# Shaping a nanobody against dynein light chain

An isoleucine on a helix of dynein light chain offered a hydrophobic foothold among polar neighbors. Around it lay an acidic stretch, nonpolar strand residues and the amino-terminal tail.

Target sequence: MNSESKPILKASDISDKLREEIFQITQQAISSNELERDMASTIKKQLDTQFGPTWHVIVGKNFGSYVTHEKGYFLYFYIGPLAFLVFKTA

Starting nanobody: QVQLQESGGGLVQPGGSLRLSCAASGFTLSERTMRWYRQAPGEEREFVAFIQSRYGITNYADSVKGRFTISRDNGKNTLYLQMNSLKPEDTAVYFCVATDSSGRQSWGQGTQVTVSS

A model of the two together, with the target as the first chain:
């Protein structure tokens, strides 16, 4: 099976358009960073700039989470072995 | 000294296939994000695909999704691009690119791919 590493959606409360934009930003962060923390920082900063503050990003292989987020601004997905938790607060 | 040597280009009919290779020396392939770019005459270089250093996450330009596959063989320190269902618009010089931890890029000399009937 010769497929690219597609995002695997786990949970969301987000528009289709914003979801696809976050996926693109995430792929760029993956390509330019080796470490999970640097990926998270890159994604967070770009989202704050492009869509306004305040975004939060967690990147890792295996973690539990439970967060409060602004309605319409929550996305949890995998790309390859990495989980990405992306959400906005007021 | 980092060196990248592409090979496997050539002339192929539309619908055909080619496999490009990029032999790397002076670094371990899996420690750097590797990319393919292409450049048609008179055009700017266009991103084709990447394979991420640590996790091997891959991504492709929309124009090649489903037709091209990036891969690597760490035992041979070689990057590959499998190109299927080739179209005339895929005609270009294809470049192998390595990006180190500081963001510095090393480019190969390129290999010509020509798709014509």

Every structure and binding outcome here was computed, and none was measured. Numbering runs sequentially along each chain, and CDR1 to CDR3 are the nanobody's binding loops. Each round mutated the best design so far, the working design, which changed only when a variant improved on it.

## Round 1

With threonine 33 to asparagine, asparagine 59 to phenylalanine and threonine 99 to histidine, the nanobody was predicted to bind more avidly. In CDR2, Phe59 kept the packing against target Gln27 and also reached target Ile30, plausibly burying more nonpolar surface. Binder Asn33 and His99 only grazed the target. All three were carried forward, their contributions unresolved.

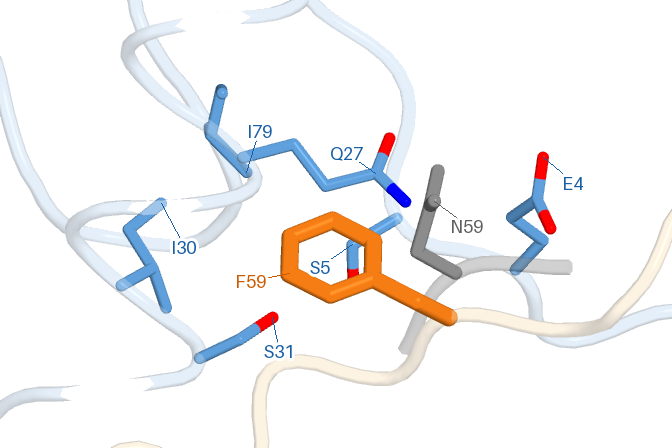
Asparagine 59 to phenylalanine, with the old side chain gray, the new one orange, and target residues including Gln27 and Ile30 blue. Each close-up shows one of several predicted models, with close polar atoms joined by dashes; a bond that most other predictions lack is treated as absent in the text.

## Round 2

Mutating tyrosine 55 to serine and isoleucine 57 to glutamine within CDR2 strongly disfavored predicted binding. Tyr55 had hydrogen-bonded to target Glu36 and rested against Lys61, Pro81 and Leu82, while Ile57 had met target Ile30, Ile79 and Leu82. No reliable complex emerged, suggesting that the polar pair could not cover this largely hydrophobic patch.

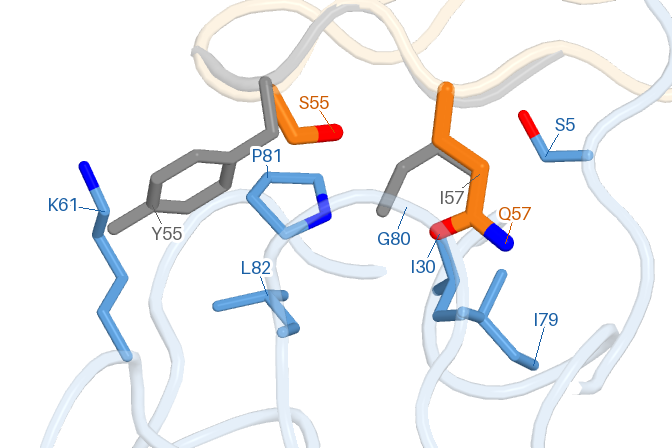
Tyrosine 55 to serine and isoleucine 57 to glutamine, overlaid on the earlier pose near target Ile30, Pro81 and Leu82.

## Round 3

For glutamate 31 to aspartate, phenylalanine 59 to asparagine and serine 102 to lysine, the computed verdict was strongly destabilizing for binding. Asn59 gave up the ring's packing against target Gln27 and Ile30. That loss was the likeliest cause, since the other two positions hardly engaged the target.

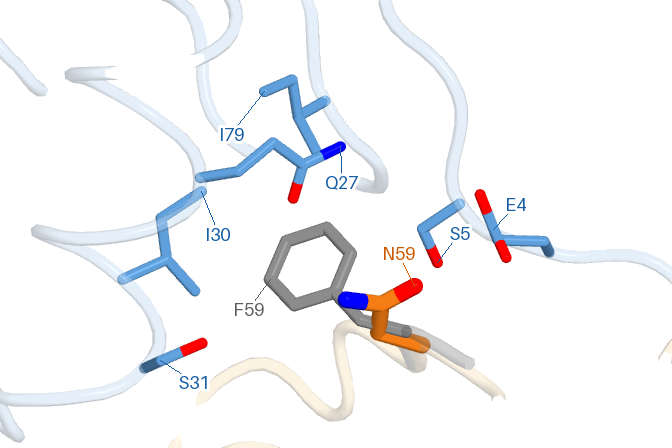
Phenylalanine 59 to asparagine, near target Glu4, Gln27 and Ile30.

## Round 4

With glutamate 31 to glycine, arginine 54 to lysine, threonine 58 to tyrosine and phenylalanine 59 to serine, the nanobody was expected to bind less avidly. Tyr58 gained packing and a hydrogen bond with target Asn2, but Ser59 left the helix, and positions 31 and 54 lost faint contacts. Gains on the tail apparently failed to compensate.

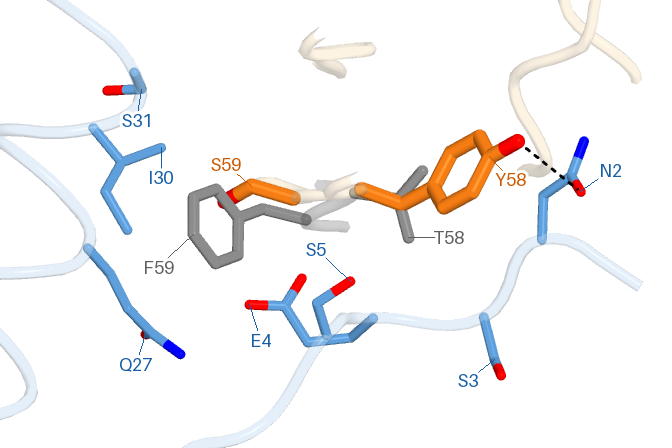
Threonine 58 to tyrosine and phenylalanine 59 to serine, near target Asn2, Gln27 and Ile30.

## Round 5

Mutating threonine 58 to valine within CDR2 favored predicted binding. Exchanging a hydroxyl for a methyl sacrificed a hydrogen bond to target Ser3 but added packing against Asn2 and Glu4, while the backbone bonds to Ser5 survived. Valine may have seated the tail better. Binder Arg54 also gained a salt bridge to target Glu36, and the mutation was kept.

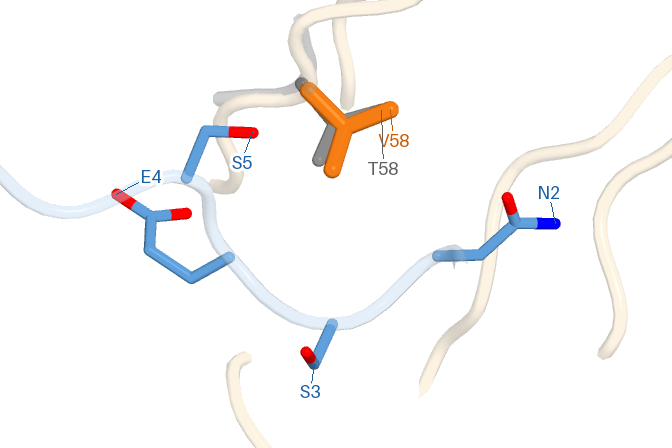
Threonine 58 to valine, beside target Asn2 through Ser5.

## Round 6

Tyrosine 55 to leucine, valine 58 to asparagine and phenylalanine 59 to leucine were together predicted to destabilize binding greatly. Leu55 still touched target Pro81 and Leu82 but had no hydroxyl for Glu36. Asn58 retained only backbone bonds, and Leu59 lost target Ile30. All three mutations thinned the interface, so blame could not be divided.

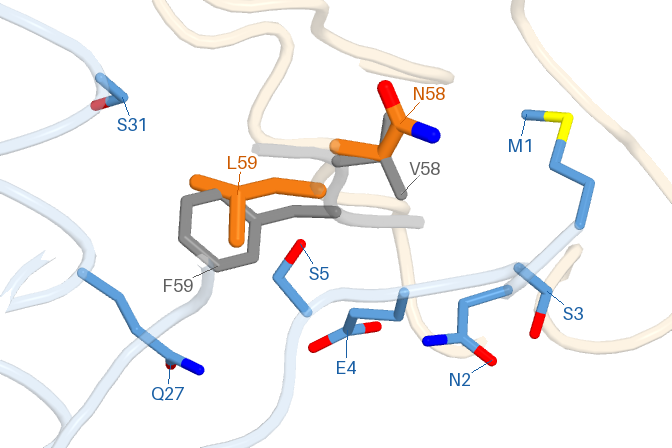
Valine 58 to asparagine and phenylalanine 59 to leucine, near target Glu4, Ser5 and Gln27.

## Round 7

With asparagine 33 to threonine, arginine 35 to proline, arginine 54 to glutamate and tyrosine 55 to asparagine, the nanobody was predicted to bind far less avidly. It found no dependable placement. Binder Asn33 and Arg35 had hydrogen-bonded to the backbone of target Ser31, a bond proline cannot donate. Glu54 may have repelled target Glu36, and Asn55 lacked the ring's broad surface.

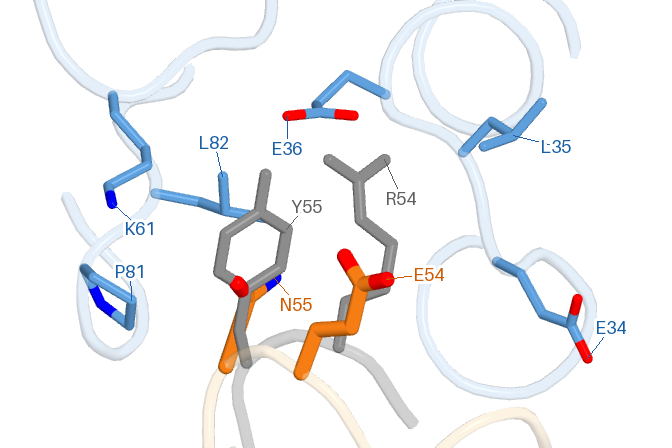
Arginine 54 to glutamate and tyrosine 55 to asparagine, overlaid on the earlier pose near target Glu34, Glu36 and Pro81.

## Round 8

Mutating glutamate 31 to aspartate, glutamine 52 to asparagine, phenylalanine 59 to asparagine and glutamine 105 to leucine heavily disfavored modelled binding. Asn52 still met target Ile30, but Asn59 traded the helix for target Glu4, and salt bridges to target Glu4 and Glu36 disappeared. With positions 31 and 105 peripheral, suspicion again fell on the missing ring.

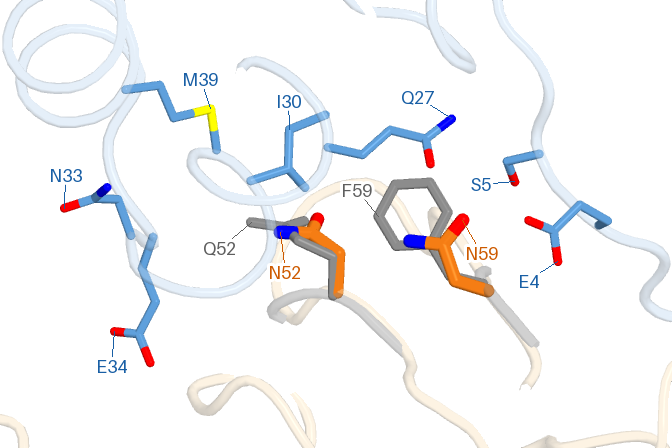
Phenylalanine 59 to asparagine and glutamine 52 to asparagine, near target Glu4, Gln27 and Ile30.

## Round 9

For glutamine 52 to asparagine and valine 58 to threonine, the computed verdict was destabilizing for binding. Asn52 stayed against target Ile30, whereas Thr58 lost packing against target Asn2 and Glu4, and binder Arg54 lost its salt bridge. This mirrored round 5, pointing toward position 58.

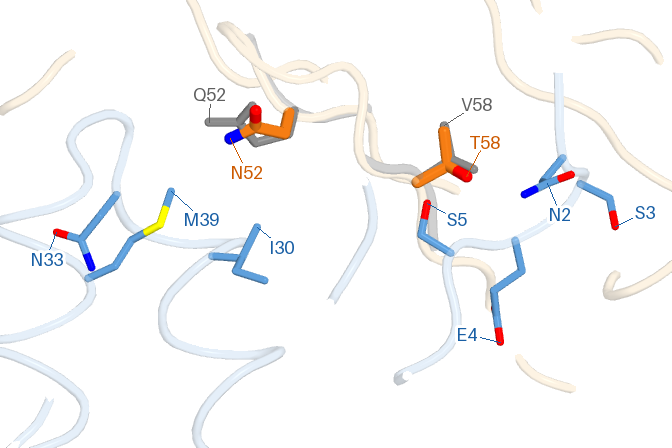
Valine 58 to threonine and glutamine 52 to asparagine, near target Asn2, Glu4 and Ile30.

## Round 10

With glutamate 31 to aspartate and aspartate 100 to glutamate, the nanobody was expected to bind more avidly. Position 31 in CDR1 still only brushed target Glu34, and position 100 in CDR3 had no lasting partner, so direct contacts offered no explanation. Binder Asn33 gained contacts with target Ile30 and Glu34, possibly through a loop adjustment. Both mutations entered the working design.

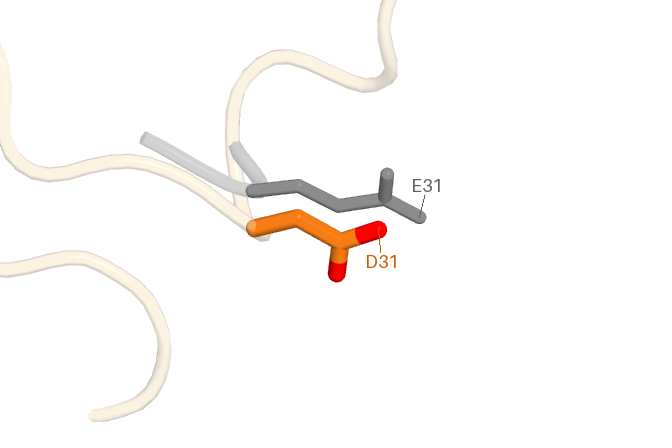
Glutamate 31 to aspartate, with no target residue near enough to draw.

## Round 11

Mutating aspartate 31 to glutamate, serine 53 to glycine, valine 58 to isoleucine and phenylalanine 59 to methionine sharply disfavored predicted binding. Gly53 lost contact with target Glu34, and the backbone of Ile58 paired with target Glu4 instead of Ser5. Flexible Met59 touched both tail and helix, including target Ile30, so reaching that residue was evidently insufficient. The shifted tail pairing may have been costly.

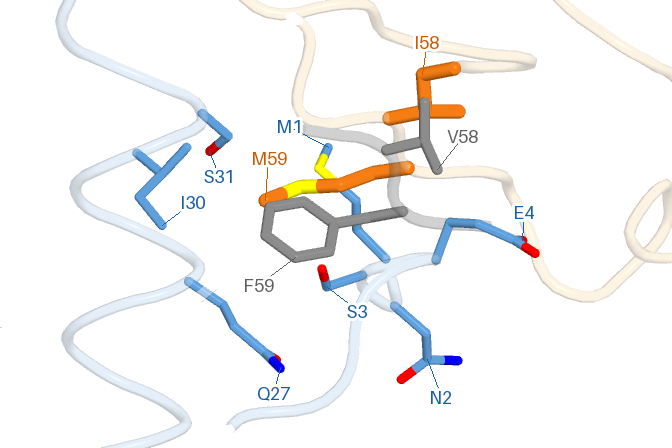
Phenylalanine 59 to methionine and valine 58 to isoleucine, near target Asn2, Glu4, Gln27 and Ile30.

## Round 12

Phenylalanine 50 to leucine and isoleucine 51 to valine were together predicted to destabilize binding. In CDR2, Leu50 kept target Ser31 but lost Ile30, while Val51 lost a marginal contact with target Asn2. The smaller side chains may have supported the loop differently, but the contacts did not settle the cause.

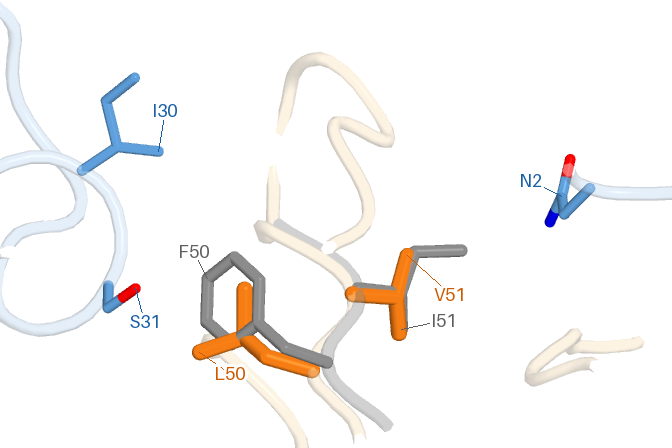
Phenylalanine 50 to leucine and isoleucine 51 to valine, near target Asn2, Ile30 and Ser31.

## Round 13

With arginine 35 to tyrosine, the nanobody was predicted to bind about as before. Either CDR1 side chain hydrogen-bonded to the backbone of target Ser31, suggesting that a neutral donor served as well as a charged one. The working design retained arginine.

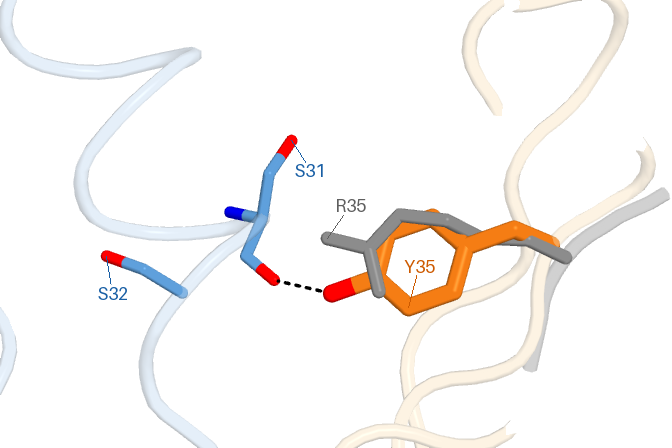
Arginine 35 to tyrosine, beside target Ser31 and Ser32.

## Round 14

Mutating arginine 35 to glycine, tyrosine 55 to lysine and phenylalanine 59 to leucine greatly disfavored computed binding. No trustworthy arrangement emerged once a hydrogen-bond donor and two interface rings were gone. Lysine might have complemented target Glu36, but it also risked repulsion from target Lys61.

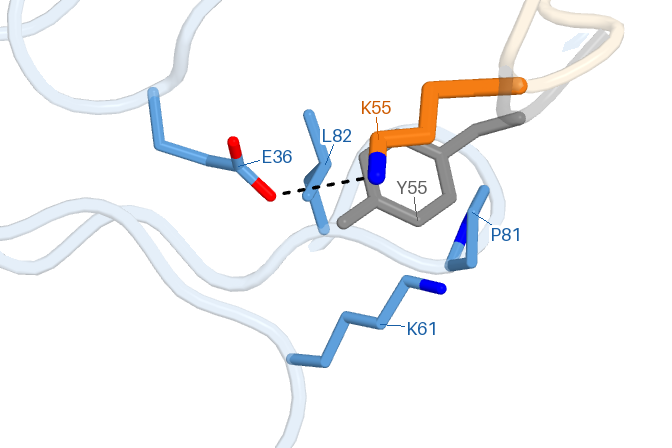
Tyrosine 55 to lysine, near target Glu36, Lys61, Pro81 and Leu82.

## Round 15

For arginine 35 to tyrosine, glutamine 52 to asparagine and serine 53 to alanine, the computed verdict was roughly neutral for binding. Tyr35 preserved the bond to target Ser31, and Ala53 lay against target Glu34 without needing a hydroxyl. The shorter Asn52 loosened its hold on target Ile30 and Glu34 at no evident net cost. None was adopted.

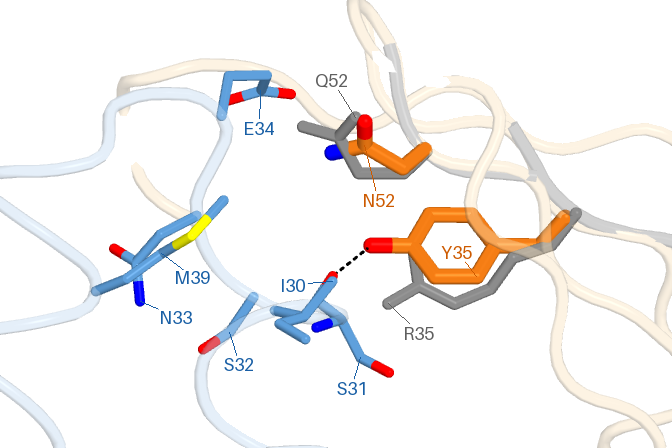
Glutamine 52 to asparagine and arginine 35 to tyrosine, near target Ile30, Ser31 and Glu34.

## Round 16

With arginine 35 to tyrosine, phenylalanine 50 to isoleucine, serine 101 to glycine and glutamine 105 to leucine, the nanobody was expected to bind more avidly. Tyr35 and Ile50 both held target Ser31, although Ile50 lost target Ile30, and neither CDR3 position made persistent contact. The contacts left the gain unexplained. All four mutations were kept.

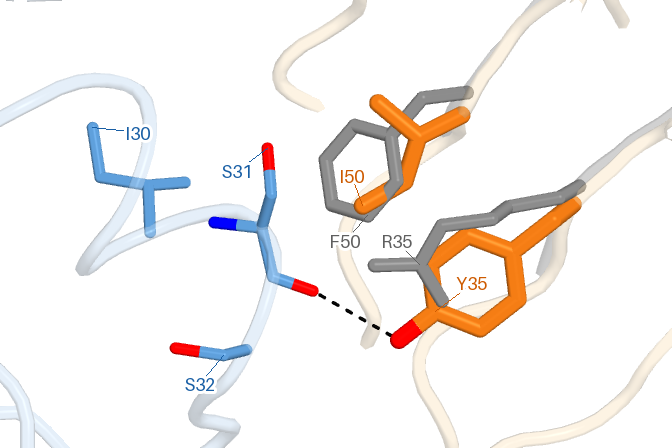
Phenylalanine 50 to isoleucine and arginine 35 to tyrosine, near target Ile30, Ser31 and Ser32.

## The resulting design

The best design combined rounds 1, 5, 10 and 16 and was predicted to bind far better than the start, with a confidently modelled interface.

Final sequence: QVQLQESGGGLVQPGGSLRLSCAASGFTLSDRNMYWYRQAPGEEREFVAIIQSRYGIVFYADSVKGRFTISRDNGKNTLYLQMNSLKPEDTAVYFCVAHEGSGRLSWGQGTQVTVSS

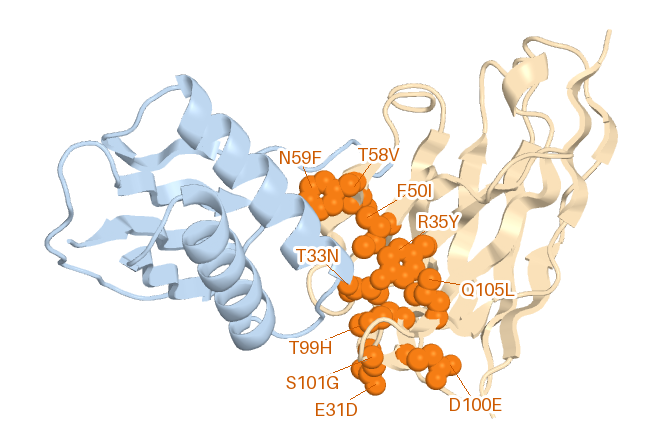
The whole final complex, with the target pale blue, the binder pale orange and side chains differing from the start as orange spheres.

## What the target wanted

The predictions favored an interface centered on CDR2. Binder Tyr55 supplied a ring for target Pro81 and Leu82 and a hydroxyl for Glu36, which also paired with the binder's positive Arg54. Aliphatic Ile57 and aromatic Phe59 covered the surface around target Ile30. Small, nonpolar Val58 held the target's tail and was the only improvement traced to a single mutation.

At the rim, binder Asn33 and a hydrogen-bond donor at 35, either arginine or tyrosine, engaged the target backbone, while binder His99 met target Glu34. Position 50 did not require a ring.

The predictions argued against replacing binder Tyr55 or Phe59, making 57 or 58 polar, or placing an acid at 54, although most of that evidence came from combined mutations.